# Reading a minibinder's interface, one mutation at a time

Our starting design is a 63-residue minibinder that rests two helices and a short strand against a cyclic nucleotide-binding protein from Betaproteobacteria.

Target sequence: MSRLVTALLAGCFAAASAQAGALVDLSAEASRLAANDMVRASVFSEVSGNNPAELARRVNADIAEALKLIRAKAGVTVKSGNQSTYPVYGPAQKIDGWRMRSELLIESKDLGAVSELLGKLQQMRLAVGAVNQLPSPETRRQVEDETTREAIRAFQSRAAVVGEQLGKTWKIKQLNIQQGGGMPVPMMRASRGVMLAADAAPAPLEAGESLLTTNISGQIELAD

Starting binder sequence: SLMEKFRELAEARGVPIESVEQEVQQAYQHFASGLISEDQAIAEVRDALEDWANRSATINFDD

In silico complex, binder last:
Amino acid sequence: MSRLVTALLAGCFAAASAQAGALVDLSAEASRLAANDMVRASVFSEVSGNNPAELARRVNADIAEALKLIRAKAGVTVKSGNQSTYPVYGPAQKIDGWRMRSELLIESKDLGAVSELLGKLQQMRLAVGAVNQLPSPETRRQVEDETTREAIRAFQSRAAVVGEQLGKTWKIKQLNIQQGGGMPVPMMRASRGVMLAADAAPAPLEAGESLLTTNISGQIELAD
Amino acid sequence: SLMEKFRELAEARGVPIESVEQEVQQAYQHFASGLISEDQAIAEVRDALEDWANRSATINFDD
Repeated sequence: MSRLVTALLAGCFAAASAQAGALVDLSAEASRLAANDMVRASVFSEVSGNNPAELARRVNADIAEALKLIRAKAGVTVKSGNQSTYPVYGPAQKIDGWRMRSELLIESKDLGAVSELLGKLQQMRLAVGAVNQLPSPETRRQVEDETTREAIRAFQSRAAVVGEQLGKTWKIKQLNIQQGGGMPVPMMRASRGVMLAADAAPAPLEAGESLLTTNISGQIELAD
Repeated sequence: SLMEKFRELAEARGVPIESVEQEVQQAYQHFASGLISEDQAIAEVRDALEDWANRSATINFDD
């Protein structure tokens, strides 16, 4: 009697051996506009000449003076940007000088503060590079939380369609979440001389916003 | 050294420091030139590592 009871229990567990369900790779995405409530500007010192040590001293002096001015401005942050030193070649492939450049990146929610700083920095021999409006870190996180929720819902909806059409249940095995977008949209200009090539220059109606996207890729397992 | 501190920051976050190599070089060069403090250079690299870490996630579901 005990052997038959043991065999029946073992048989029940053996009969539960699962058939591996089919694996299906799916993807979904969601996007939302985020307000460009921050300005990022690049400023740089760039000098050319024949004495690299003198050029480095000149560039570093310009940057040190700029840092003092920028750090005195409330509500503005600064970080290091690109730095480069390269030879300039003349005839016969001989070095005919050097060019040195050092860059700072300025960020603020206060457009007026940045505009004022850029004017002062240009008086100090710094050039202005790119000026872009983009979502602040706080706005970006808030919008990305929403696009992530929406992308997960979209992924689940696609999985449900697949399960319904194949007459299967489903469960998620893996999700990969990638957050992207938020590249600044170039401000539209009414001036003819400053536009990019017509084919490459989109005309965004909402220049004050960036499109943030969350991409979900993942795998589901189908089962009966 | 400062480079060792950068590597420690990356290791603590599980981020390959090569993923932010440009930001590391930019901060280090300004520090070495006497333009920014060690604390500022550390802050710049920490922020870059955190931004990199926030761009993706993988979730595996047990069972």

Every structure and ranking here is a computed prediction, not a measurement.

The binder's second and third helices meet the target strand around Ser80, using Gln26, His30 and Glu44. Between those helices, Leu35 lies against a target helix. Near the binder's end, Ala57, Ile59 and Phe61 pair backbone to backbone with another target strand, at Ile177, Leu175 and Lys173. This design is our first current lead.

## 1. Glu44 to Pro

What happens if we change binder Glu44 to Pro in the third helix?

Prediction: The mutant ranks lower. Glutamate lies against target Lys79 and Ser80 and hydrogen-bonds to Ser80's side chain and backbone. With proline, the binder cannot be placed reliably, plausibly because those bonds are missing.

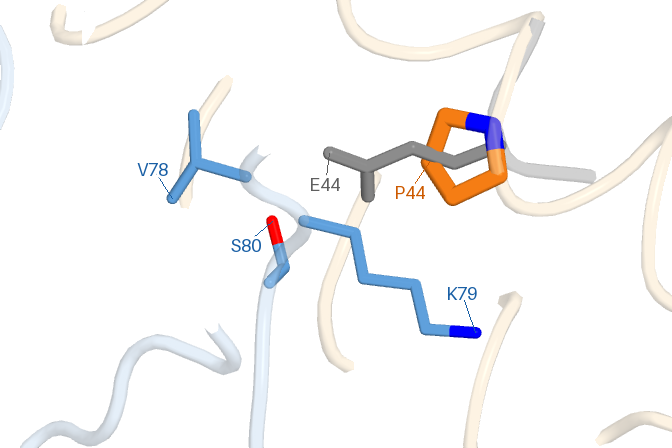
Glu44 to Pro, overlaid on the earlier pose, with the old side chain gray, the new one orange and target Val78, Lys79 and Ser80 blue. Each close-up shows one of several predicted models, with close polar atoms joined by dashes; a bond that most other predictions lack is treated as absent in the text.

## 2. Glu44 to Gln

How about binder Glu44 to Gln, similar in shape but neutral?

Prediction: It ranks lower, and no dependable pose emerges. Glutamine has the length to reach target Ser80, which suggests that the original hydrogen bonds rely on the charged carboxylate.

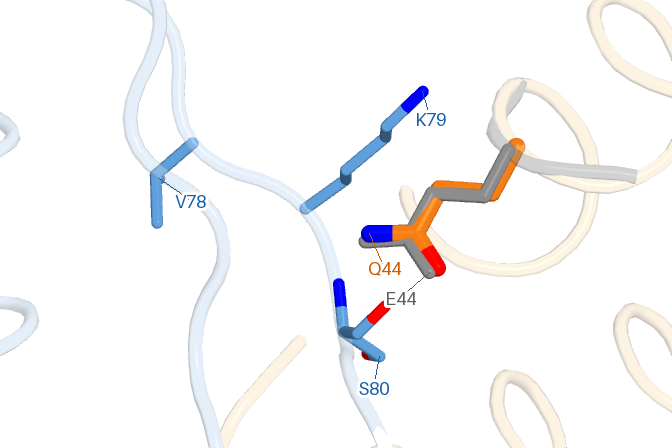
Glu44 to Gln, overlaid on the earlier pose beside target Val78, Lys79 and Ser80.

## 3. Glu44 to Ser

Where does binder Glu44 to Ser land?

Prediction: Lower than the current lead, with its placement uncertain. Serine offers target Ser80 neither glutamate's reach nor its charge. All three replacements remove the carboxylate, the likeliest shared cause, and Glu44 stays.

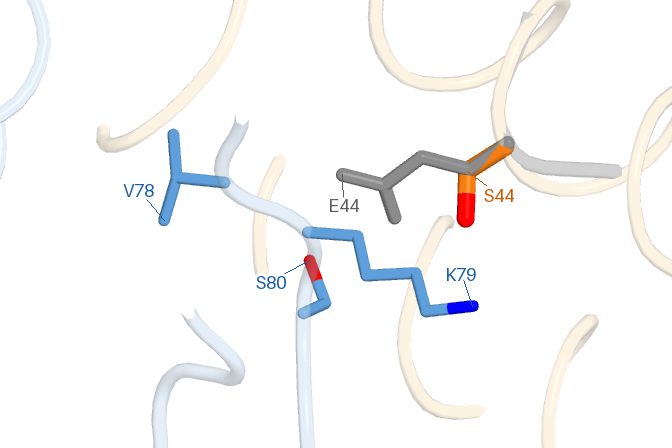
Glu44 to Ser, overlaid on the earlier pose beside target Val78, Lys79 and Ser80.

## 4. Ser56 to Asn

In the binder's strand, what does Ser56 to Asn do?

Prediction: This mutant ranks higher and becomes the current lead. Both residues only graze target Ile177 and Gln178, so local contacts do not explain the gain. Elsewhere, binder Arg55 settles against target Gln179, while binder Gln26 loses its backbone hydrogen bond to target Gln83.

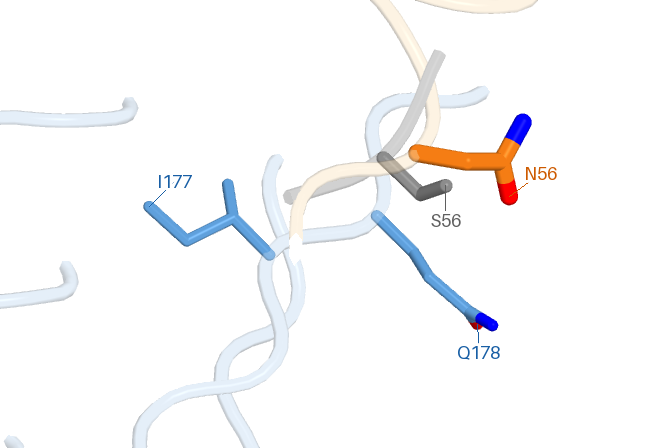
Ser56 to Asn, with target Ile177 and Gln178.

## 5. Leu35 to His

Suppose we change Leu35 to His in the binder's loop?

Prediction: The design ranks lower. Leucine nestles against target Asn60, Ile63 and Ala64. Histidine keeps the first two and hydrogen-bonds to Asn60, but loses Ala64, and binder His30 switches bonding partners. This largely nonpolar patch seems better matched to leucine.

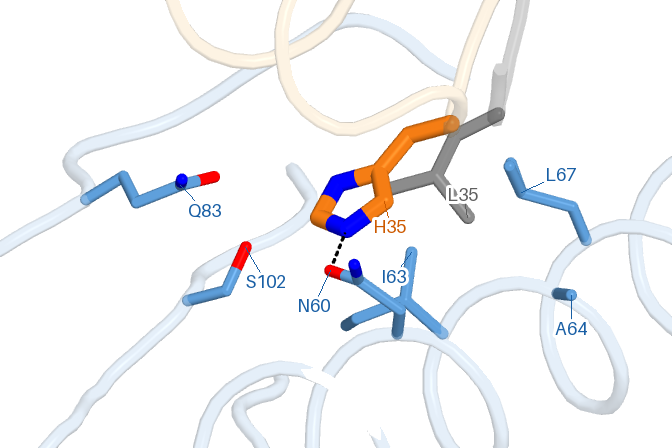
Leu35 to His, with target residues including Asn60, Ile63 and Ala64.

## 6. Asn56 to Arg

What do you expect from binder Asn56 to Arg?

Prediction: It ranks lower, so Asn56 stays. Arginine rests against target Gln178, which asparagine only brushes, but binder Glu44 loses its packing against target Ser80. The new contact may not repay that loss.

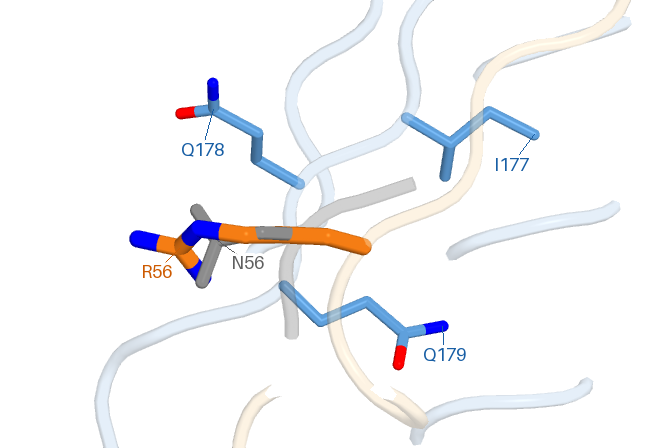
Asn56 to Arg, with target Ile177, Gln178 and Gln179.

## 7. Asp63 to Glu

At the binder's last residue, how does Asp63 to Glu fare?

Prediction: The ranking is essentially unchanged, and Asp63 stays. Aspartate scarcely reaches target Lys171 in this model, whereas glutamate forms a salt bridge with it. It also approaches the target's negative Glu221, so attraction and repulsion may cancel.

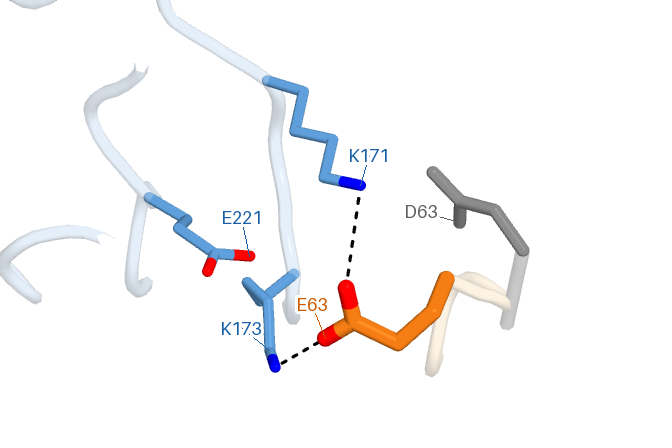
Asp63 to Glu, with target Lys171, Lys173 and Glu221.

## 8. Asn54 to Tyr

What follows from Asn54 to Tyr, late in the binder's third helix?

Prediction: The mutant ranks far higher and becomes the current lead. Asparagine only skims target Gln179. Tyrosine reaches a target helix, lying against Arg141 and Glu144 and hydrogen-bonding to Asp145 and the backbone of Arg141. A broad ring tipped with a hydroxyl probably suits this charged surface by supplying both packing and polar bonds.

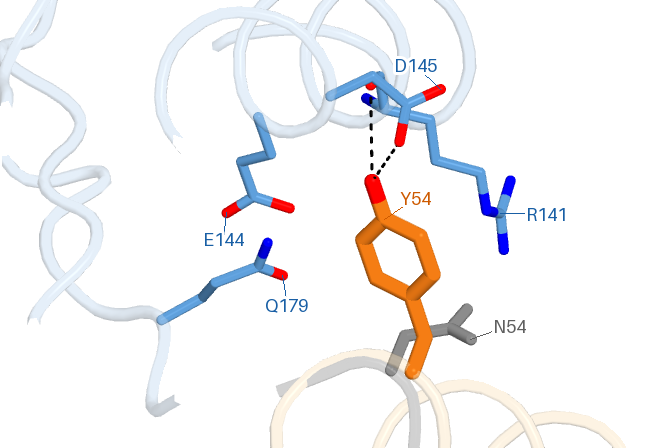
Asn54 to Tyr, with target Arg141, Glu144, Asp145 and Gln179.

## 9. Ala27 to Leu

And Ala27 to Leu, in the binder's second helix?

Prediction: This ranks far lower. Neither residue makes much contact with target Ser80, but binder Glu44 loses its packing against target Lys79 and its bond to Ser80's backbone. The extra bulk may unsettle that region, despite a new bond from binder Gln40 to target Arg71.

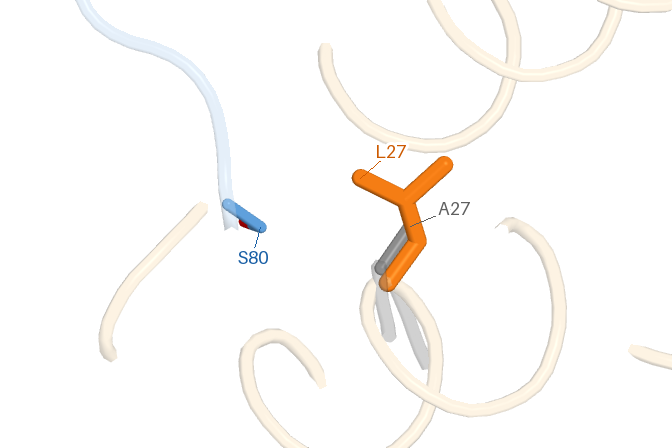
Ala27 to Leu, with target Ser80.

## 10. Asp63 to Phe

How does the binder's tail respond to Asp63 to Phe?

Prediction: The mutant ranks lower. In the current lead, aspartate touches target Lys171 and forms a salt bridge with it. Phenylalanine finds no lasting partner, so the likely cost is an interaction surrendered without replacement.

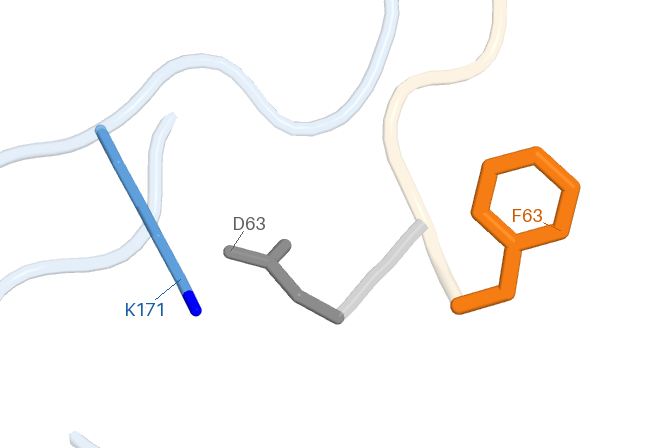
Asp63 to Phe, with target Lys171.

## 11. Leu35 to Asp

Back in the binder's loop, what about Leu35 to Asp?

Prediction: It ranks far lower. Of leucine's target partners, Asn60, Ile63 and Ala64, aspartate retains only Ile63, and binder His30 loses its bonds to target Ser80 and Ser102. A short, charged side chain probably covers this patch poorly and is costly to strip of water.

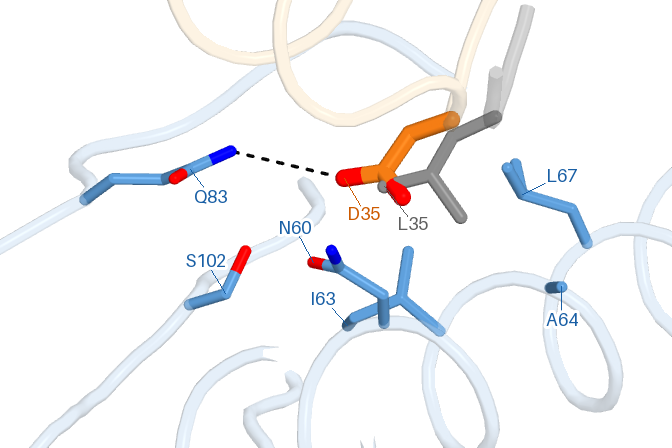
Leu35 to Asp, with target residues including Asn60, Ile63 and Ala64.

## 12. Arg55 to Val

Where would you place Arg55 to Val, at the end of the binder's third helix?

Prediction: Lower than the current lead. Valine preserves the backbone bond and packing with target Gln179, but gives up arginine's salt bridge to target Glu144 and contact with Arg140. Binder Tyr54 also loses touch with Glu144. Arginine's reach and charge appear useful, even beside the positive Arg140.

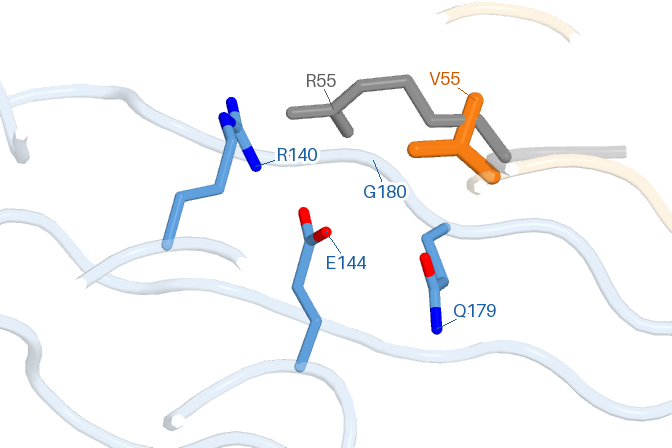
Arg55 to Val, with target Arg140, Glu144, Gln179 and Gly180.

## 13. Ile36 to His

What does Ile36 to His do in the binder's loop?

Prediction: The design ranks far lower. Isoleucine lightly brushes target Leu67, Arg71 and Ser80. Histidine hydrogen-bonds to Ser80, but binder Gln26 loses its contacts with target Ser80 and Asn82. That rearrangement may cost more than the added bonding returns.

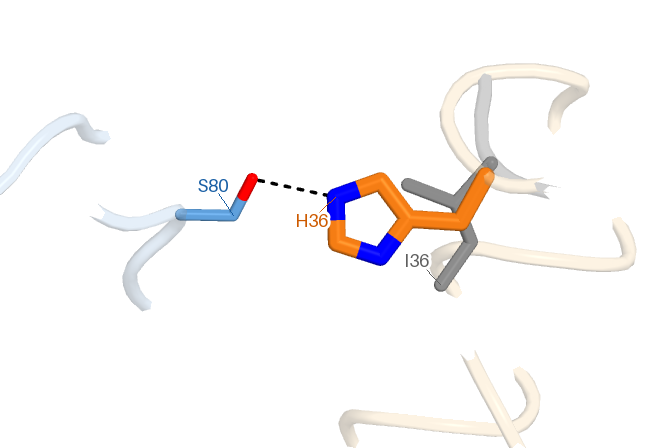
Ile36 to His beside target Ser80, with the old binder overlaid on the new pose.

## 14. Leu35 to Met

How does binder Leu35 to Met, one nonpolar residue for another, compare?

Prediction: It ranks far lower, and Leu35 remains. Methionine touches target Asn60 and Ile63 but, like histidine and aspartate, misses Ala64. Leucine's branched shape seems to matter, although the contacts do not fully explain so large a drop.

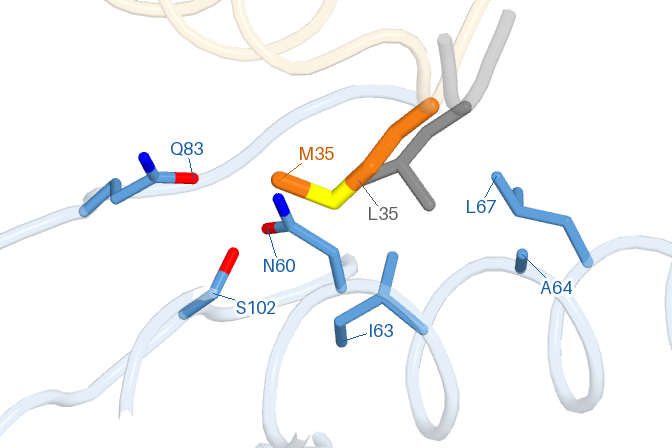
Leu35 to Met, with target residues including Asn60, Ile63 and Ala64.

## 15. Gln29 to Lys

What if Gln29 to Lys adds a charge to the binder's second helix?

Prediction: The two designs rank about level, so Gln29 stays. Both residues lean on target Gln83, and lysine adds a hydrogen bond to its backbone. That bond may simply replace one with water.

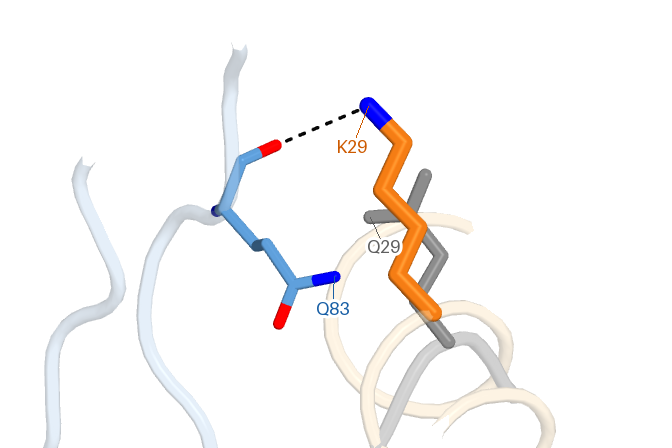
Gln29 to Lys, with target Gln83.

## 16. Gln26 to Asn

In the same binder helix, what comes of shortening Gln26 to Asn?

Prediction: The mutant ranks higher and becomes the current lead. Asparagine remains against target Ser80 and Gly81 but gives up the packing and hydrogen bond with Asn82. A salt bridge from binder Asp51 to target Arg140 also disappears. These losses do not explain the gain; perhaps the shorter side chain fits with less strain.

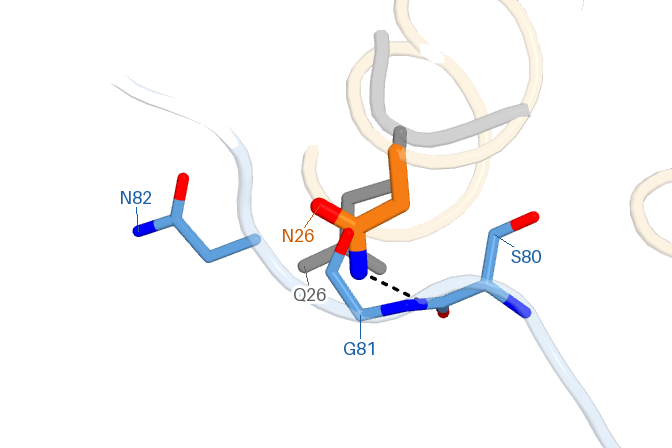
Gln26 to Asn, with target Ser80, Gly81 and Asn82.

## 17. His30 to Ser

One turn along, how does binder His30 to Ser fare?

Prediction: It ranks lower. Histidine hydrogen-bonds to target Ser80 and Ser102 while pressing against Ser80 and Gln83. Serine bonds to Ser80 and Gln83, but loses the packing and the link to Ser102. The ring probably fills space that a hydroxyl cannot.

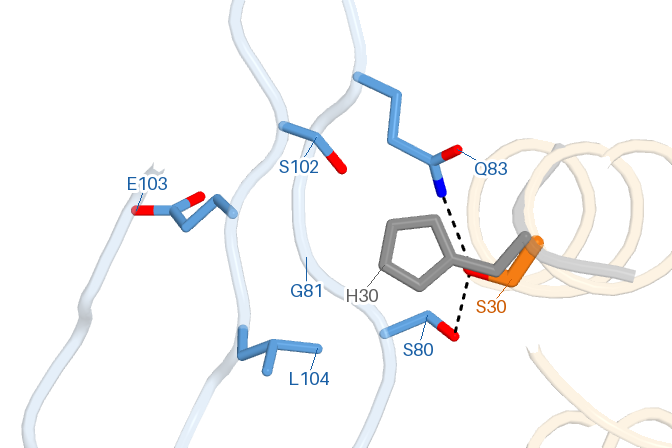
His30 to Ser, with target residues including Ser80, Gln83 and Ser102.

## 18. Asp63 to Tyr

What is your guess for binder Asp63 to Tyr?

Prediction: The ranking holds about steady, and Asp63 stays. Aspartate now forms salt bridges with target Lys171 and Lys173, close to the like-charged Glu221. Tyrosine instead lies against target Lys171 and Ile172 and hydrogen-bonds to Ile172's backbone. Unlike phenylalanine, it appears to replace what it removes.

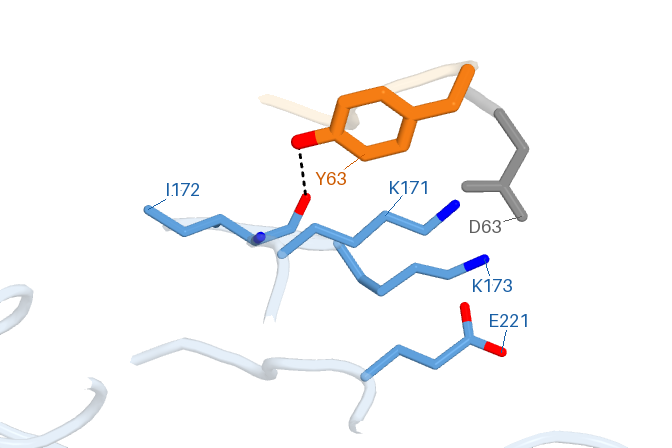
Asp63 to Tyr, with target Lys171, Ile172, Lys173 and Glu221.

## What this target wants

The best design carries Ser56 to Asn, Asn54 to Tyr and Gln26 to Asn. It ranks far higher than the start, and its interface is predicted with confidence.

Final binder sequence: SLMEKFRELAEARGVPIESVEQEVQNAYQHFASGLISEDQAIAEVRDALEDWAYRNATINFDD

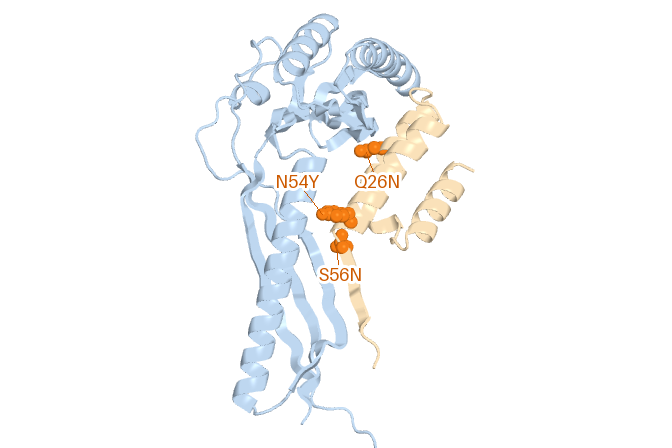
The final complex, with the target pale blue, the binder pale orange and side chains that differ from the start as orange spheres.

Around target Ser80, the predictions favor a closely fitted polar group on the binder: glutamate at 44, histidine at 30 and asparagine at 26, with alanine at 27 and isoleucine at 36 alongside. Against target Ile63 and Ala64, they favor leucine at binder position 35. Near target Arg141 and Glu144, they favor tyrosine at binder position 54, the largest single gain, with arginine at 55.

The binder's strand pairing through Ala57, Ile59 and Phe61 persists in the final model, though no mutant tests those residues. Asparagine is preferred at binder position 56, while 29 tolerates lysine and 63 tolerates replacements that keep a target contact.

The predictions argue against removing the binder's carboxylate at 44, adding bulk at 27 or reshaping its loop side chains at 35 and 36, even when the change offers a new hydrogen bond.